# Editing a minibinder against Rab-5C

A tryptophan lies on the sheet of Sophophora Ras-related protein Rab-5C-like isoform X1, between an exposed strand edge and a helical patch. A 67-residue minibinder was modelled against this surface. All structures and binding effects here were computed, and none was measured experimentally.

Target sequence: MVAPGYEVIILGNSSVGKSSLLSCYVNGKIPEESQPTVGVEFLVKTIAEPEINAKLKIWDTAGQKRFRDILRKNYTNFPGALLVYDIHNRDSYDAVQEWTLELTARKVIPRIVIALVGHQADVLEDRVVATEEAERFAKRNGLIFWETSSVTNLNVNRCFMDVAIGIRNARICSCFEALLHKKQSNWYL

Starting binder: QELRYEYVRNPDGDVERISISAALADRYFEQIKRERGDDDDDEAFLAFRRAISSPEEMERFAREVLQ

Here is the predicted structure of the unmutated complex.
């Protein structure tokens, strides 16, 4: 019996720097080039921090289209997702908005934990997605939001840690609600 | 098309990377579909996700498929 891991899927259009984000997080090299012979790929990162002690299994959408499509179709079967866009690329932001709406339209319990990740934040010029715009979208949809940079190591670890904490908290909340339902309530205030 | 996988652990031991070739993944999914008696890639993926609960289970499965 393996303790449940915190499984997440990471999504992003090509060229948003998803591989650089992952490389930064794991302090290792993640191949950037698409490899047509790759079917399924994932990473397991152990988090041993005062805030949380967990294993985070990260499913990447690299590889052949067939397997990418299977992963994408199964988004709601993951307790967490990171949706990565480039703050200098409006099309990449539009894609993550669309994916957010698809994921949140499915009312699963516990609710999927979604991080909206504005990557490449070290580049100050030519921003096309304002921080406040994305922050407001995240707030409306109950998302975790971070702007990140693999060049400066900005918020990379915090982003993944917040997703892991969110998944843990969602599971605790779901367990607590089940317990309250089984226990008859006789509290009076 | 090669039936292969890569399993790499970093020197610190806190990261494990697993990459499964398209050919091996196809063989795995077909095996799961055969055992389940249906032809649903989504259900095969869910079963795959459950079956690879650890590096040990992944290695056992790869041995079975690679023969």
């Amino acid at each position: 019996m393996v303790a449940p891991g915190y499984e997440v899927i990471i999504l992003g259009n090509s060229s948003v720097g998803k591989s650089s984000l992952l490389s930064c997080y794991v302090n290792g090299k993640i191949p950037e080039e698409s490899q047509p012979t790759v079917g399924v790929e994932f990473l397991v990162k152990t988090i041993a921090e005062p805030e949380i002690n967990a294993k985070l299994k990260i499913w990447d959408t690299a590889g052949q289209k067939r397997f990418r499509d299977i992963l994408r179709k199964n988004y709601t079967n993951f307790p967490g997702a990171l949706l990565v866009y480039d703050i200098h690329n409006r099309d990449s932001y539009d894609a993550v908005q669309e994916w957010t709406l698809e994921l949140t339209a499915r009312k699963v319990i516990p609710r999927i934990v979604i991080a909206l990740v504005g990557h490449q934040a070290d580049v100050l010029e030519d921003r096309v997605v304002a921080t406040e715009e994305a922050e407001r979208f995240a707030k409306r949809n109950g998302l975790i939001f971070w702007e990140t940079s693999s060049v400066t190591n900005l918020n990379v670890n915090r982003c993944f840690m917040d997703v892991a904490i969110g998944i843990r908290n969602a599971r605790i909340c779901s367990c607590f609600e089940a317990l309250l339902h089984k226990k008859q309530s006789n509290w009076y205030l | 098309q090669e039936l292969r996988y890569e399993y790499v652990r970093n020197p610190d031991g806190d990261v494990e990377r697993i990459s499964i070739s398209a050919a091996l993944a196809d063989r795995y999914f077909e095996q799961i579909k055969r055992e389940r008696g249906d032809d649903d890639d989504d259900e095969a993926f869910l079963a795959f996700r459950r079956a690879i609960s650890s590096p040990e289970e992944m290695e056992r499965f790869a041995r079975e498929v690679l023969q």

The binder's second strand paired with target G39 to V44. Its first helix faced target R66 and F67, and its second crossed target W59. A script made each variant by editing the template, meaning the best binder so far.

## D14T and R17A

With D14T and R17A introduced, the predicted verdict for binding was impairment. The binder's loop position 14 lost a salt bridge to target K45 and a backbone hydrogen bond to target T46. On the strand, alanine still touched target L43 but could not replace arginine's salt bridge to target E41. Either loss may have mattered.

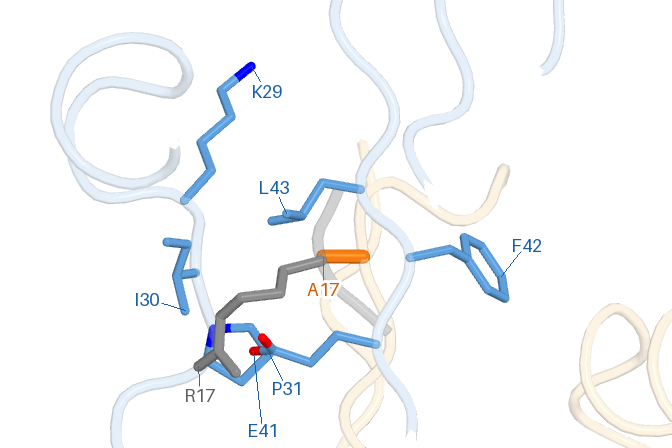
R17A beside target E41, F42 and L43, with the old side chain gray, the new one orange and target residues blue. In every panel, a dashed line is a polar contact in that particular model; the text follows the consensus of the predictions, so the two can differ.

## R17M, S19L and R49V

Carrying R17M, S19L and R49V, the binder was predicted to interact far more weakly than the template. It had no reliable placement, so its new contacts were unknown. Hydrophobic side chains had replaced a serine beside target E41 and the arginines paired with target E41 and E7, plausibly a poor match for those acids.

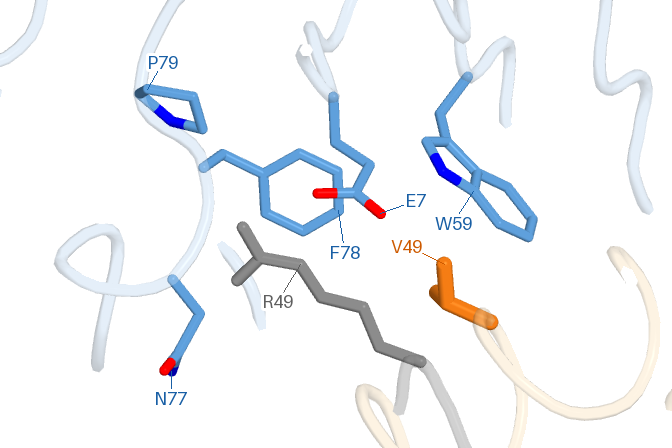
R49V near target E7, W59, N77 and F78.

## I18L and D42Q

For the I18L and D42Q variant, the computed verdict was an improved binder. Leucine kept the strand's backbone bond and packing with target F42. In the second helix, glutamine rested against target N74, giving up aspartate's hydrogen bond there and its salt bridge to target K73.

Binder S19 gained a hydrogen bond to target E41 and binder I20 met target V40, while binder D14 lost its two bonds. This mixed exchange did not clearly explain the gain. Both edits entered the template.

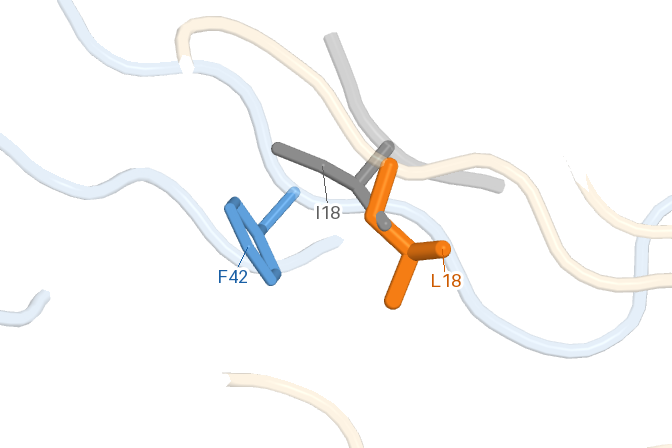
I18L against target F42.

## E16W and R17L

Introducing E16W and R17L greatly impaired predicted binding. Tryptophan kept the backbone bond to target V44 and added packing there, but leucine could only lean against target E41. The lost salt bridge may have outweighed the added surface.

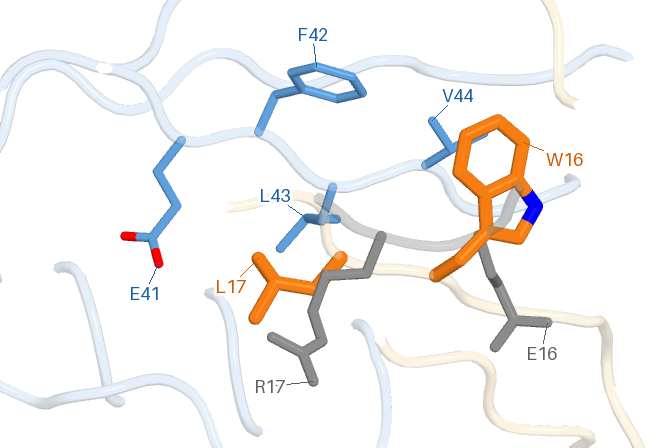
R17L and E16W along target E41 to V44.

## R17V, D26Q and S53V

With R17V, D26Q and S53V, the modelled interaction was far weaker than the template's. No dependable pose emerged. The original side chains had formed salt bridges with target E41 and R66 and a hydrogen bond with target K57, so three polar anchors were altered at once.

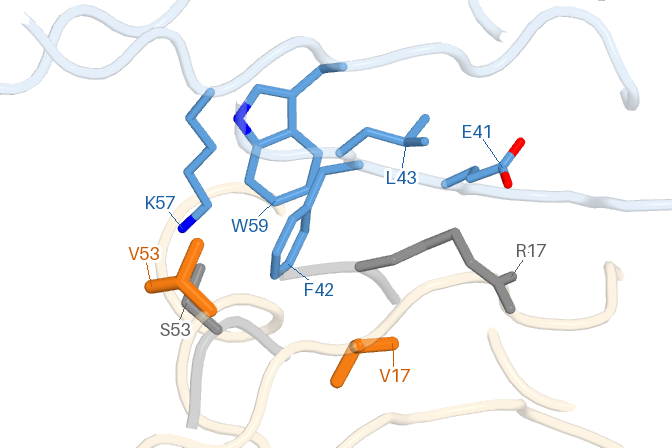
R17V and S53V, overlaid on the template's pose, near target E41, L43, K57 and W59.

## R17Y, D26W and E30W

The prediction for R17Y, D26W and E30W was a severely impaired binder. Tyrosine hydrogen-bonded to target E41 and reached target I30 and P31, but carried no charge. In the binder's first helix, W26 lay against target R66 and F67, while W30 found no lasting partner. Aromatic bulk apparently could not replace the salt bridges to target E41 and R66.

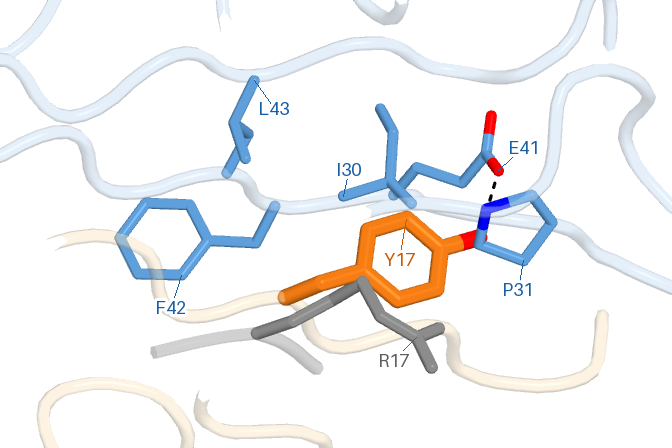
R17Y among target I30, P31 and E41.

## R17F and S53G

When R17F and S53G went in, predicted binding declined. Phenylalanine covered target E41 and L43 without pairing with the acid's charge, and glycine lost serine's hydrogen bond to target K57. Suspicion again fell on removing binder R17, although that edit never came alone.

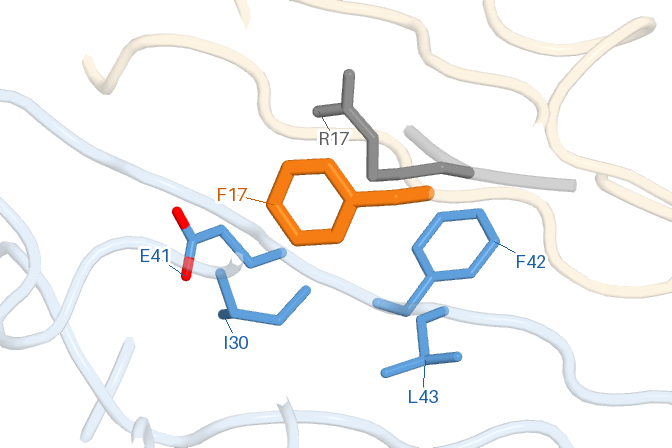
R17F beside target E41 and L43.

## E16L, K33D and Q42E

Bearing E16L, K33D and Q42E, the binder was expected to hold the target far more weakly than the template did. Binder positions 16 and 42 kept their contacts. Aspartate at 33 turned a like-charge encounter with target R66 into a salt bridge, but binder D26 and E30 lost theirs to that arginine. Several acids may have been competing for one partner.

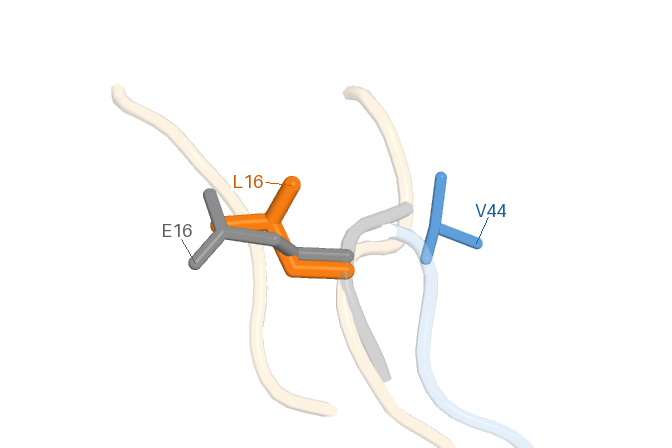
E16L next to target V44.

## E16P and L18Y

The E16P and L18Y variant was computed to be a much poorer binder. Both strand positions kept their backbone bonds, with proline touching target V44 and tyrosine touching target F42. Those contacts did not explain the drop, though proline generally suits strands badly and tyrosine needs more room than leucine.

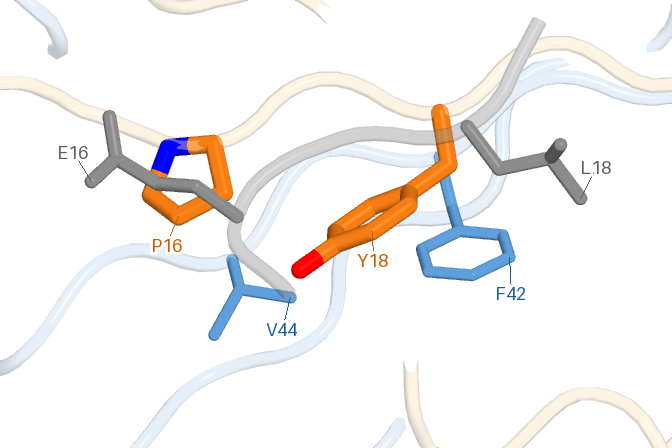
L18Y and E16P opposite target F42 and V44.

## D14I, S19R and S21Y

Adding D14I, S19R and S21Y brought a large predicted impairment. The binder could not be placed with confidence, leaving the cause open. Binder S21 had only grazed target T37 and G39, and a tyrosine there might have crowded the end of the paired strands.

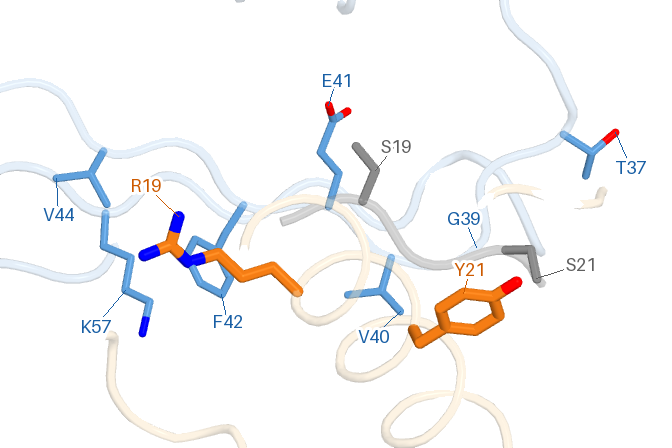
S21Y and S19R, overlaid on the template's pose, near target T37, G39 and E41.

## D14N, I20V and F48Y

Carrying D14N, I20V and F48Y, the binder formed a far weaker modelled interaction than the template. Asparagine made a backbone bond to target T46. The shorter valine kept its strand bonds but stopped packing against target V40, while tyrosine reached both target V40 and W59. Placing a hydroxyl in this hydrophobic patch may have been costly.

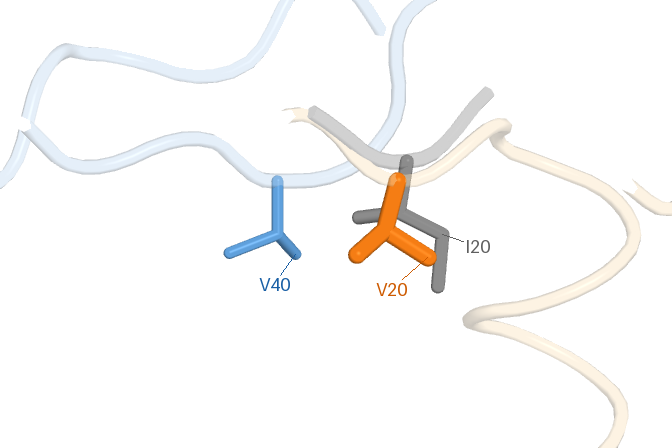
I20V beside target V40.

## E16I, S19R and R49K

For E16I, S19R and R49K, the predicted verdict was a better binder. Isoleucine, a good strand former, preserved the backbone bond to target V44. Binder R19 reached target Q35 and joined binder R17 in salt-bridging target E41. Lysine retained the salt bridge to target E7 and packing with target W59, but let go of target N77 and F78.

The second charge at target E41 was a plausible source of the gain, though no variant isolated it. All three edits were carried forward.

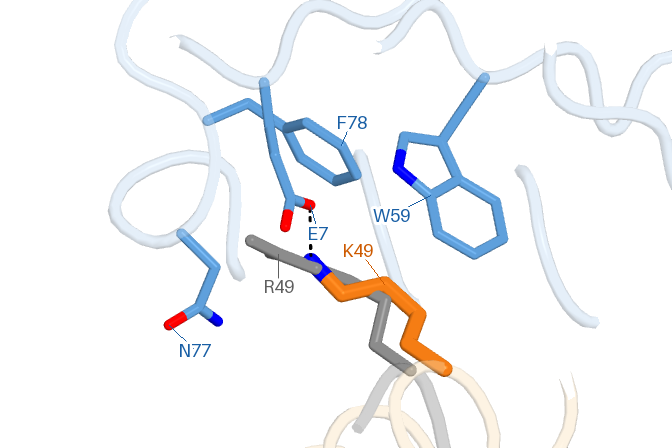
R49K near target E7, W59, N77 and F78.

## D14S, F29L and S53E

Once D14S, F29L and S53E were introduced, computed binding worsened. Binder position 14 had no stable contact before or after. Phenylalanine had spanned target R66, F67 and I70, whereas leucine reached only F67. Glutamate gained a salt bridge to target K57 but sat near the like charge of target E7, possibly cancelling the benefit.

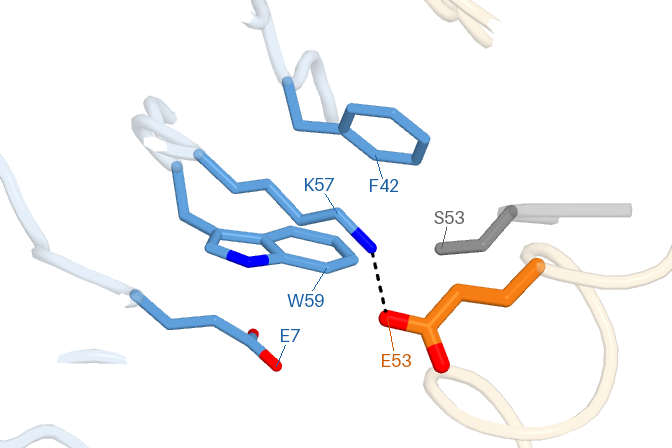
S53E near target E7, K57 and W59.

## I20V, E30D and S53E

With I20V, E30D and S53E, the predicted interaction roughly matched that of the template, which stayed in place. Valine kept the backbone bonds while losing its packing against target V40, and aspartate still reached target R66. Glutamate again lay between target K57 and E7, also touching target W59. Preserving the strand pairing and the charge at binder position 30 seemed sufficient.

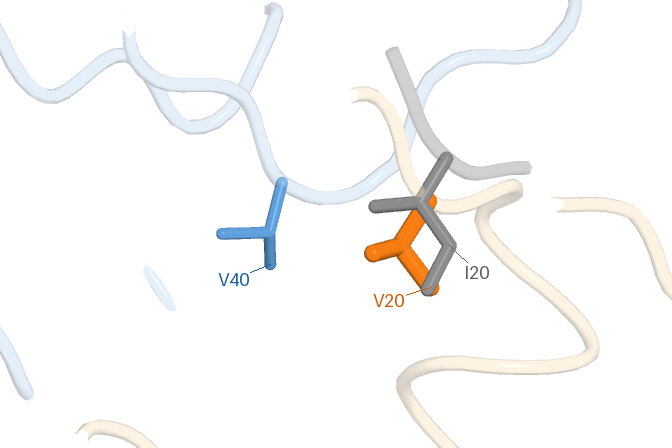
I20V next to target V40.

## D14S and F29L

The verdict on D14S and F29L was a weaker predicted binder. Serine made no steady contact, and leucine again touched target F67 alone. Since the decline recurred without S53E, the missing aromatic ring was the likelier cause.

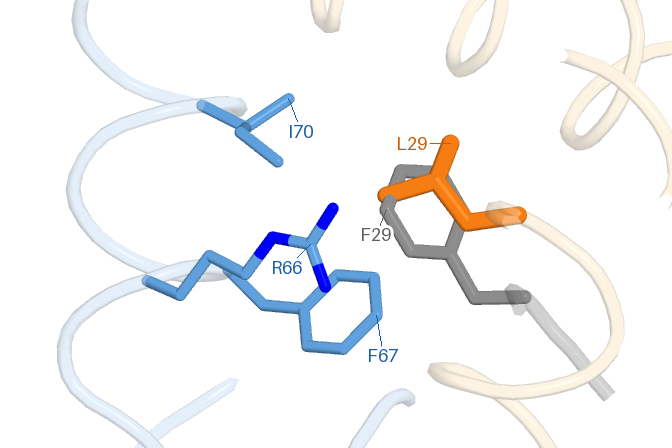
F29L facing target R66, F67 and I70.

## N10E and F29L

Introducing N10E and F29L sharply impaired modelled binding. Leucine once more lost target R66 and I70, while the new glutamate in the binder's loop only brushed target K55. The contacts did not show why this drop exceeded the previous one.

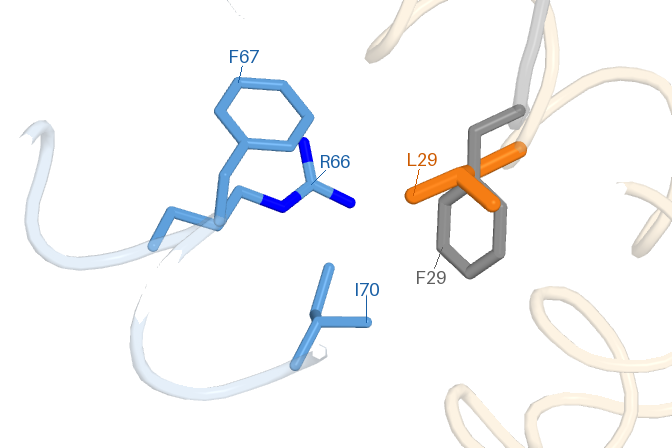
F29L beside target R66, F67 and I70.

## E30D and S53E

Carrying E30D and S53E, the binder was predicted to bind about as well as the template, and neither edit was kept. Aspartate held the salt bridge to target R66, and glutamate again met both target K57 and the like-charged E7. The similar result with I20V included suggested that valine made little difference in this setting.

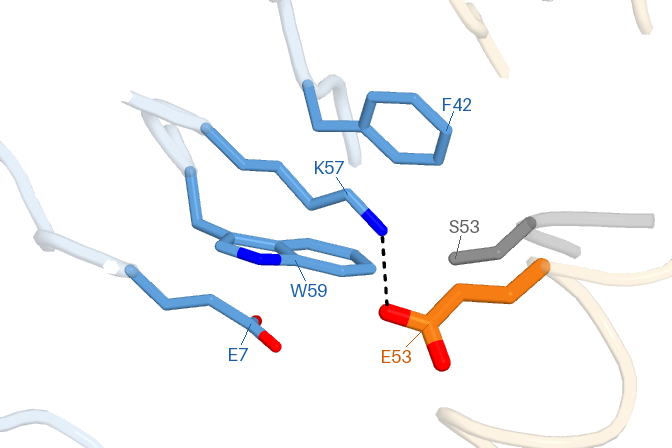
S53E among target E7, F42, K57 and W59.

## F29Y, E30D and L46Q

For F29Y, E30D and L46Q, the computed verdict was a roughly equivalent binder, leaving the template unchanged. Aspartate kept the bridge to target R66, and glutamine added a hydrogen bond to target N77. Tyrosine touched only target I70, which leucine had missed, hinting that an aromatic ring reaching that residue was what counted.

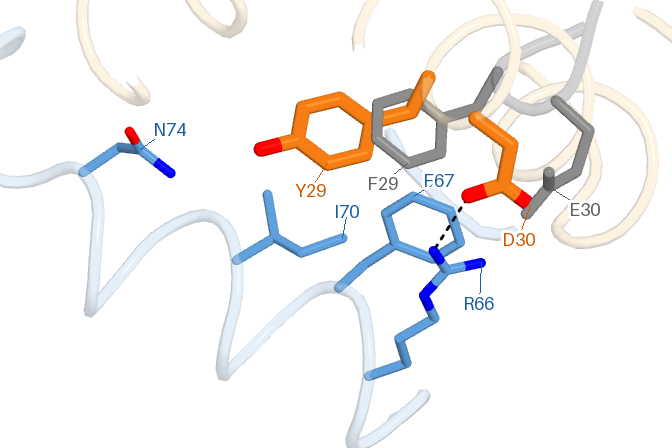
F29Y and E30D near target R66, F67, I70 and N74.

## The final design: E16I, I18L, S19R, D42Q and R49K

The best design carried these five edits. It was predicted to bind far better than the starting binder, with a confidently modelled interface.

Final binder: QELRYEYVRNPDGDVIRLRISAALADRYFEQIKRERGDDDDQEAFLAFKRAISSPEEMERFAREVLQ

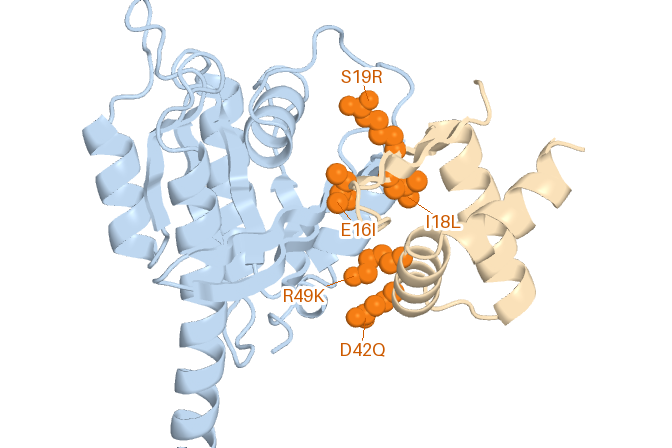
The final complex, with the target pale blue, the binder pale orange and side chains that differ from the start as orange spheres.

## What this target wants

The predictions favored a binder strand paired with target G39 to V44, with isoleucine or leucine at binder positions 16, 18 and 20 and arginines at 17 and 19 facing target E41. Every variant lacking binder R17 fared worse, though each carried other edits too.

On the binder's first helix, they favored an aromatic ring at 29 reaching target I70, and acids at 26 and 30 for target R66. On the second, binder F45, F48 and I52 covered the hydrophobic surface around target F67 and W59, while a positive charge at 49 met target E7. Binder positions 30, 46 and 53 tolerated some polar substitutions.

The predictions argued against trading the salt bridges at target E41, R66 and E7 for hydrophobic bulk, or shrinking binder F29 to leucine. More tentatively, they discouraged crowding extra acids around target R66 and putting proline or large aromatic residues in the pairing strand.